Mutating an antibody Fv against a PAS domain S-box protein

The surface that this antibody covered on its target, a PAS domain S-box protein, spanned a helical stretch, neighbouring strands and a few loop residues. It mixed aromatic and aliphatic side chains with charged ones. All structures and binding effects described here were predicted by computer, and none was measured in a laboratory.

Target sequence: MLELAVVMNAQGVVEEWTPPAVEFFGFSAEEAVGKSLGDLIVPEALRPYHDMGFKRYVQTRQAHCVGFVVEIEALHKDGRLVPIEMKILPTEASEDLLFQAHIRRLTPES

Starting antibody: VH: EVQLVESGGGLIQPGGSLRLSCAASGLTSSNSLMHWVRQAPGKGLEWVSVLVDEQLIKYADSVKGRFTISRNNSKNTLYLQMNSLRAEDTAIYYCARDKDFSSDSWGQGTLVTVSS VL: DIQMTQSPSSVSASVGDRVTITCRASQGINDWLAWYQQKPGKAPQLLIYAADELQSGVPPRFSGSGSGTDFTLTITSLQPEDFASYYCQQLNFLLPTTFGGGTKVEIK

Predicted starting complex, target first:
């Protein structure tokens, strides 16, 4: 499948990095957990925009059912760019404010 | 303090080519996003192209296949190679640098006129 | 592409007036929106980024608001130097960025 999910906290720090995410991005769970998702998979020049946008989403509590949606060419560990859509939503039943990032590969145009 | 200076504009006939340059000084980050934005006489701003890095470049549909953005980091210079020019490409062309989530630095613009 | 619909296209106003300019995105753009001021013969200058963050040096009479699809620039007490054209821009860096059509603020 071209979809996967990872878990991060309100600061964008990865808390769960699934086996599909390892396969998709190349980072092991040991490499990813505890790191900023933006630092792992967002190109350096775009990180401030992603990070500020997510921070504002968390602070303003925009419509949670719509989520925070980003279309970006994400970084693989080996430096390759992979076009993705990332939709970030709060988890349903957490006392801690946690977010699930749903990631799918976008089909490249021919 | 960031300064951007565009050059290379002029009068050209349809079908011709021009190469615009944007010389940058005062940049504190080599990873800043660079844009070309144009403005036809009496009209609004139209985004043309962005260079995020050498592997991530985007173009407006109106110029795709005809214009090429590039950068020489050792000279701190952004380029726009414009081929197959048309009358509707007539505009002032600005370069702009993004920092802190916005285009906070702009050059003065260089005029490109495409006319018979 | 994300279309940005900016209104009004022009407004005639007097010094001291409150001026409101709106932009609407054809789809959600979070708060990735900037506002620019452009005086005749000059390059645009940044006023507001991230929908509501004032750029350094911009007078507090300028403010921005909105998120998602609907955004507003407000000038609470128009000054002589504010007669200019204003543009919004959405900043989605995977997709082409786009500008609103512009609003010319003219002296009455």
């Amino acid at each position: 499948m071209l979809e996967l999910a990872v878990v991060m906290n309100a600061q964008g720090v990865v808390e769960e990095w699934t086996p599909p995410a390892v396969e998709f991005f190349g980072f092991s769970a040991e490499e990813a957990v505890g790191k900023s998702l933006g630092d792992l998979i967002v190109p350096e020049a775009l990180r401030p925009y992603h990070d500020m946008g997510f921070k504002r989403y968390v602070q303003t509590r925009q419509a949670h059912c719509v989520g925070f949606v980003v279309e970006i060419e994400a970084l693989h560990k080996d430096g390759r760019l992979v076009p993705i859509e990332m939709k970030i939503l709060p988890t349903e039943a957490s006392e801690d404010l946690l977010f699930q990032a749903h990631i799918r590969r976008l089909t490249p145009e021919s | 303090e960031v300064q951007l200076v565009e050059s290379g504009g002029g009068l050209i006939q349809p079908g011709g080519s021009l190469r615009l340059s944007c010389a940058a000084s005062g940049l504190t980050s080599s990873n800043s996003l660079m844009h070309w934005v144009r403005q036809a006489p009496g009209k609004g701003l139209e985004w043309v192209s962005v260079l995020v890095d050498e592997q991530l470049i985007k173009y407006a549909d109106s110029v795709k296949g005809r214009f090429t953005i590039s950068r020489n980091n050792s000279k701190n210079t952004l380029y726009l190679q414009m081929n197959s020019l048309r009358a509707e490409d007539t505009a002032i062309y600005y370069c702009a640098r993004d920092k802190d989530f916005s285009s906070d630095s702009w050059g003065q613009g260089t005029l490109v006129t495409v006319s018979s | 592409d994300i279309q940005m619909t900016q209104s009004p296209s022009s407004v005639s106003a007097s010094v001291g007036d409150r001026v409101t300019i709106t932009c609407r995105a054809s789809q959600g753009i979070n708060d990735w929106l900037a506002w620019y001021q452009q005086k005749p013969g000059k390059a645009p200058q940044l006023l507001i980024y991230a929908a509501d963050e004032l750029q350094s040096g911009v007078p507090p009479r300028f403010s921005g608001s909105g998120s998602g699809t609907d955004f507003t620039l407000t000038i609470t007490s128009l000054q002589p130097e504010d007669f200019a054209s204003y543009y919004c821009q959405q900043l989605n860096f995977l997709l082409p960025t786009t500008f609103g059509g512009g609003t010319k603020v003219e002296i009455k």

Antibody residues carry H: for the heavy chain or L: for the light chain and are numbered sequentially along each; target residues have no prefix. Each candidate was made from the parent, the best design up to that point.

Candidate 1. L:F93L and L:L94D altered CDR-L3, whose contacts were unknown because the starting antibody could not be placed reliably on the target. Predicted binding was weaker, and both mutations were dropped. The candidate's placement was also uncertain, leaving no structural explanation.

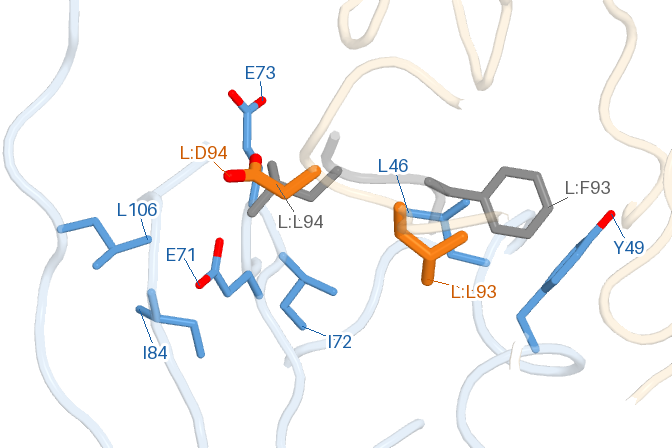
L:F93L and L:L94D, with old side chains in gray, new ones in orange and target residues, including L46, Y49, E71 and I72, in blue. Here and below, any dashes link polar atoms that lie close in one sampled model; the description keeps to bonds found in a majority of the models.

Candidate 2. H:F101Y added a hydroxyl in CDR-H3 and L:D31N removed a charge in CDR-L1, again at positions without known contacts. The pair came out behind in the prediction and was discarded. No dependable pose emerged to show why.

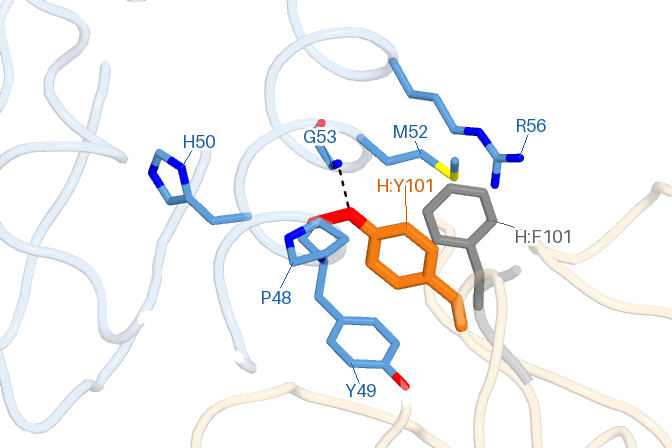
H:F101Y near Y49, M52 and R56, with the parent laid onto the candidate's pose.

Candidate 3. L:D31E lengthened the same CDR-L1 aspartate while keeping its charge. Computed binding was about unchanged, so the parent stayed. The glutamate formed a salt bridge with R56, a sensible pairing that brought no evident advantage.

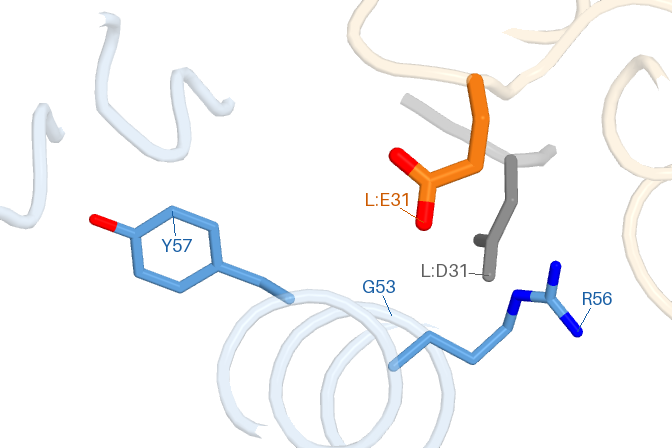
L:D31E beside G53, R56 and Y57.

Candidate 4. L:P96R replaced a CDR-L3 proline with no established partner. The predicted effect was positive, and this candidate became the parent. The arginine lay against E109 and formed a salt bridge with it. Either that charge pairing or freeing the loop from proline's backbone constraint may have helped.

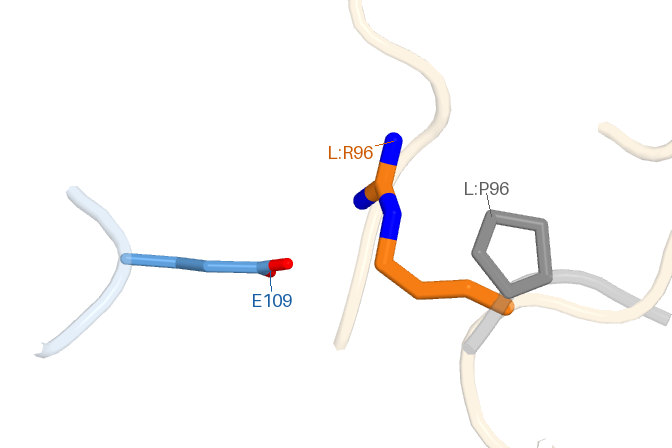
L:P96R with E109.

Candidate 5. H:D98S changed a CDR-H3 residue whose backbone hydrogen-bonded to Y49. The candidate finished roughly level in the prediction and was not kept. Serine preserved the bond, as might be expected of a main-chain interaction, and the backbone of H:N31 also bonded to Y49.

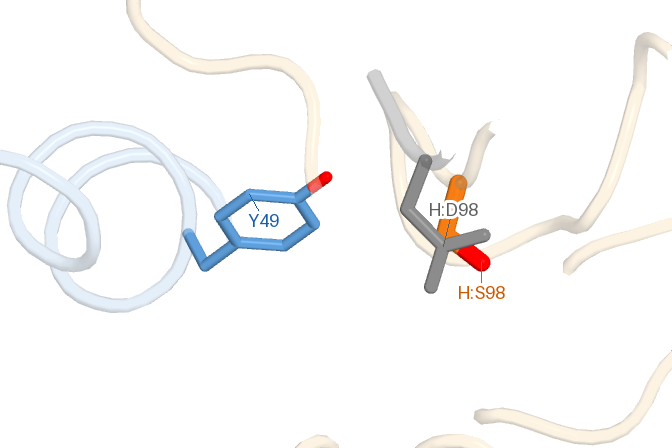
H:D98S next to Y49.

Candidate 6. H:Q55R changed a CDR-H2 glutamine that grazed G79 and L81, while L:F93L replaced a ring resting on E71. Computed binding went up, and both were carried forward. H:R55 hydrogen-bonded to the G79 backbone, and L:L93 settled against H50 and I72, plausibly better company for a nonpolar group than glutamate. Either mutation could account for the gain, which came despite L:R96 losing its salt bridge to E109.

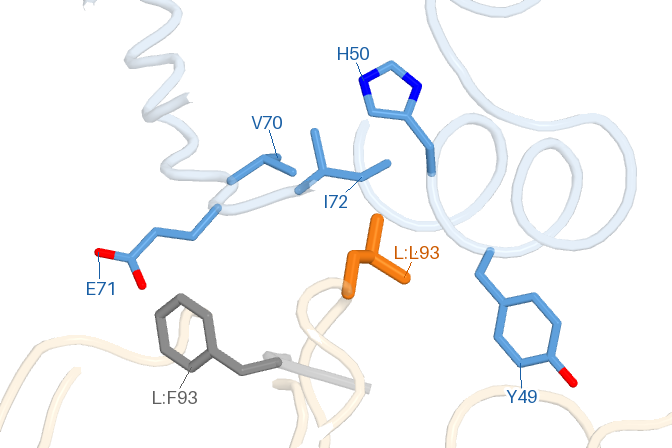
L:F93L among Y49, H50, V70, E71 and I72.

Candidate 7. H:S30T, H:F101L and L:N30G came together. In the parent, H:S30 had no lasting contact, H:F101 leaned on Y49, and L:N30 touched F68 and hydrogen-bonded to the V69 backbone. The set was predicted to diminish binding and was dropped. H:L101 still reached Y49 and L:R96 regained E109, but glycine lost the asparagine's contacts and L:W32 left V70. A looser CDR-L1 grip on the strand was a likely cause.

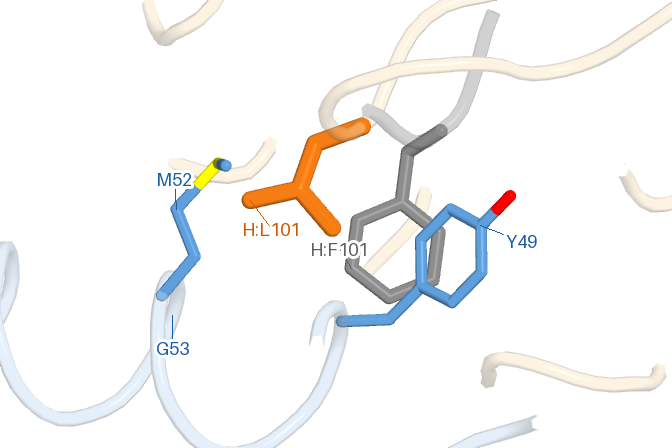
H:F101L with Y49, M52 and G53.

Candidate 8. H:K58M put a neutral side chain of similar length in place of the CDR-H2 lysine that formed a salt bridge with E73. Predicted binding was far weaker, so lysine stayed. The antibody could no longer be placed with confidence, suggesting that this charge pair anchored it.

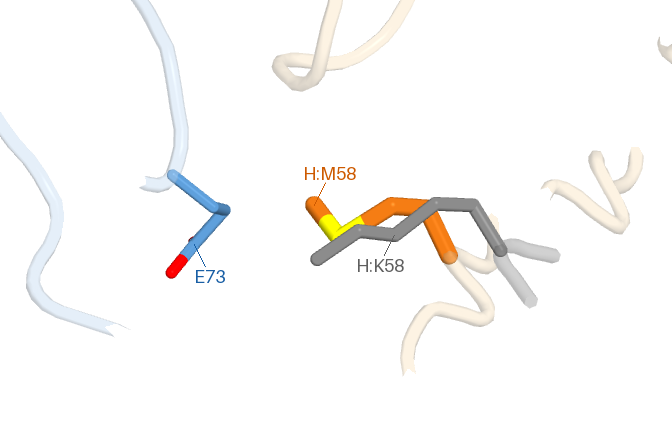
H:K58M beside E73.

Candidate 9. H:D98S returned alongside L:W32F. The aspartate's backbone had bonded to Y49, and the CDR-L1 tryptophan had covered F68 and V70. Computed binding went down, and the parent remained. H:S98 only brushed Y49, while L:F32 met G53 and F68. H:F101 gained G53, but L:N30 lost its V69 bond and L:L94 moved from E71 and I72 to Y49. That retreat from the strand may explain the decline.

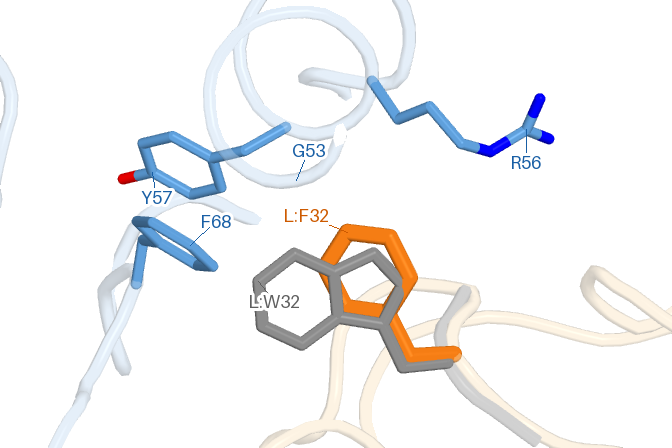
L:W32F near G53, R56, Y57 and F68, with the parent laid onto the candidate's pose.

Candidate 10. H:D104M in CDR-H3 and L:L91F in CDR-L3 changed residues that made no consistent contact with the target. This candidate came out ahead in the prediction and became the parent. Neither new side chain engaged the target steadily, and H:L56 lost L81, so the contacts did not explain the gain.

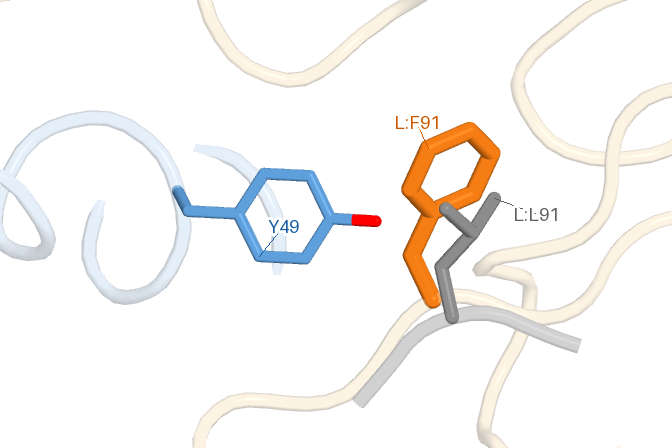
L:L91F shown with Y49.

Candidate 11. L:Q27E, L:N30V and L:F91I were combined. L:Q27 had skimmed E71, L:N30 had held F68 and the V69 backbone, and L:F91 had lacked a regular partner. The predicted effect was strongly negative, and none was kept. No reliable pose remained. Valine cannot make asparagine's side-chain hydrogen bonds, and glutamate might repel E71, but these possibilities were not separated.

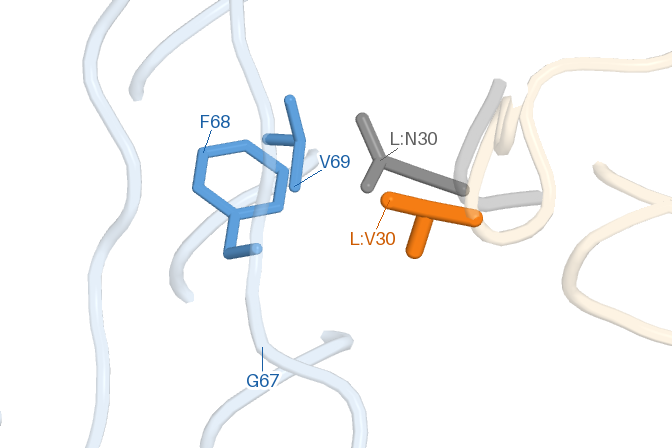
L:N30V near G67, F68 and V69, with the candidate laid onto the parent's pose.

Candidate 12. H:K58R, H:F101L and L:L93S replaced, respectively, the lysine paired with E73, the ring on Y49, and the leucine nestled against H50, V70 and I72. Computed binding went down sharply, and the set was discarded. H:R58 kept the salt bridge, H:L101 touched Y49 and M52, and the heavy chain gained packing elsewhere. However, L:S93 merely grazed E71, and L:L94 lost its backbone bond to E71 and its packing against E71 and I72. Putting a small polar residue in a largely nonpolar site probably unseated CDR-L3.

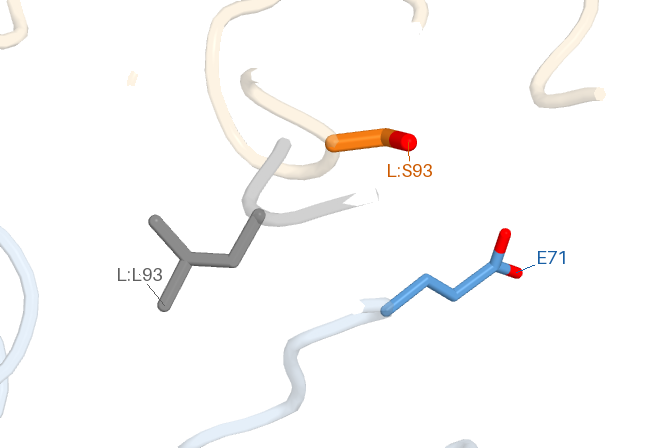
L:L93S beside E71, with the parent laid onto the candidate's pose.

Candidate 13. L:L95Y enlarged a CDR-L3 residue that rested on L46. It came out far behind in the prediction and was not retained. Tyrosine still touched L46, so the contacts offered no clear reason, though its bulk may have been hard to accommodate.

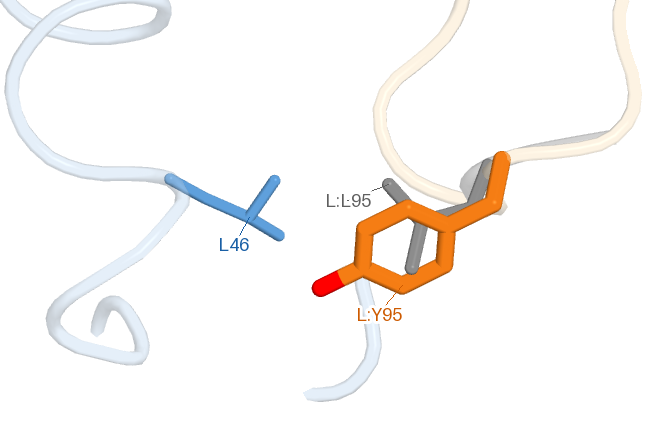
L:L95Y next to L46.

Candidate 14. H:D98S and L:W32F were joined by L:L95G. In this parent, H:D98 had no persistent contact, L:W32 lay on G53, F68 and V70, and L:L95 touched L46. Together they were predicted to boost binding, giving a new parent. H:S98 hydrogen-bonded to Y49, and L:F32 kept the tryptophan's partners. Glycine gave up L46, but H:L33 now reached A45 and L46, and H:V52 also met L46. Removing the side chain may have let the heavy chain approach. Because the parent had changed since candidate 9, however, glycine could not be credited alone.

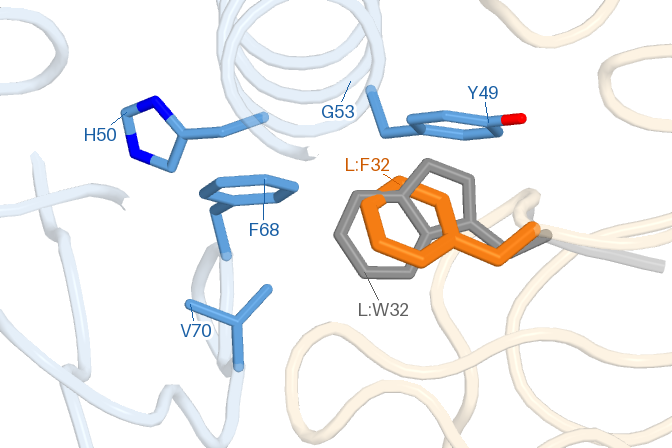
L:W32F among Y49, H50, G53, F68 and V70.

Candidate 15. L:F32L replaced the ring lying on G53, F68 and V70, and L:A50N changed a CDR-L2 alanine that touched R56 and bonded to it through the backbone. Predicted binding was much weaker, and the parent stood. L:N50 preserved the R56 contacts and L:L93 gained Y49, but L:L32 made no stable contact and L:D31 no longer lay against R56. Loss of the aromatic ring seemed the likelier cause.

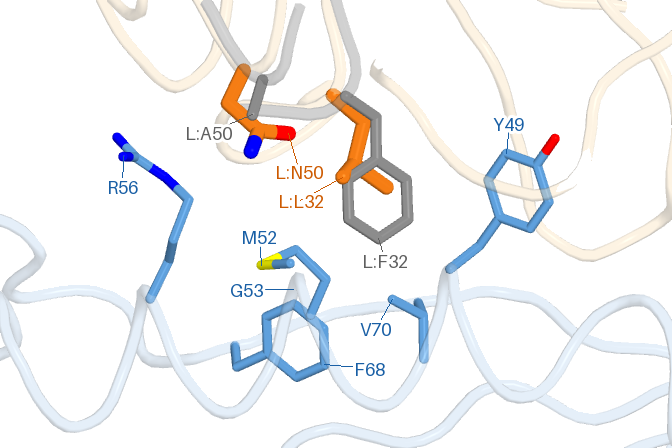
L:F32L and L:A50N with G53, R56, F68 and V70.

Candidate 14 was the best design overall, far ahead of the start in the prediction, with an interface modelled at moderate confidence. It carried H:Q55R, H:D98S, H:D104M, L:W32F, L:L91F, L:F93L, L:L95G and L:P96R.

Final antibody: VH: EVQLVESGGGLIQPGGSLRLSCAASGLTSSNSLMHWVRQAPGKGLEWVSVLVDERLIKYADSVKGRFTISRNNSKNTLYLQMNSLRAEDTAIYYCARSKDFSSMSWGQGTLVTVSS VL: DIQMTQSPSSVSASVGDRVTITCRASQGINDFLAWYQQKPGKAPQLLIYAADELQSGVPPRFSGSGSGTDFTLTITSLQPEDFASYYCQQFNLLGRTTFGGGTKVEIK

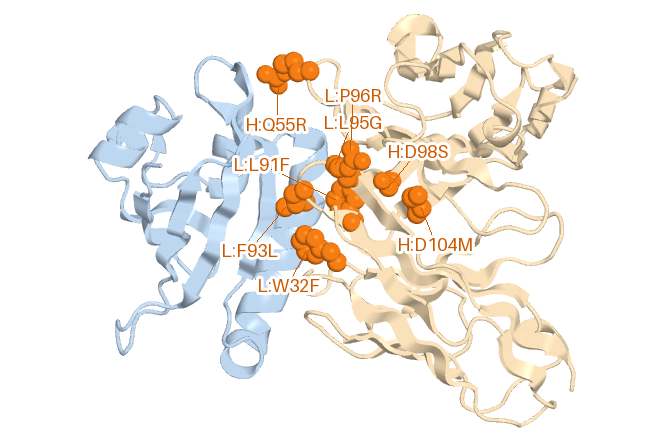
The final complex, with the target in pale blue, the antibody in pale orange and side chains that differ from the start as orange spheres.

Along this target's strands, the predictions favored nonpolar packing held in place by polar bonds. That meant asparagine at L:30 for the V69 backbone, an aromatic ring at L:32 for F68 and V70, and leucines at L:93 and L:94 around I72, with the L:94 backbone bonded to E71. A positive charge at H:58 paired with E73, while H:L56 covered L81 and H:R55 reached the G79 backbone.

On the helical side, the favored design met L46, Y49 and M52 with hydrophobic residues, including H:L33, H:V52, H:F101 and L:F91, and bonded to Y49 through H:S98. It surrounded R56 with the acidic L:D31, L:D52 and L:E53.

The predictions argued most directly against neutral methionine at H:58 and bulky tyrosine at L:95. With less certainty, since these mutations came in combinations, they also disfavored glycine or valine at L:30, leucine at L:32 and serine at L:93.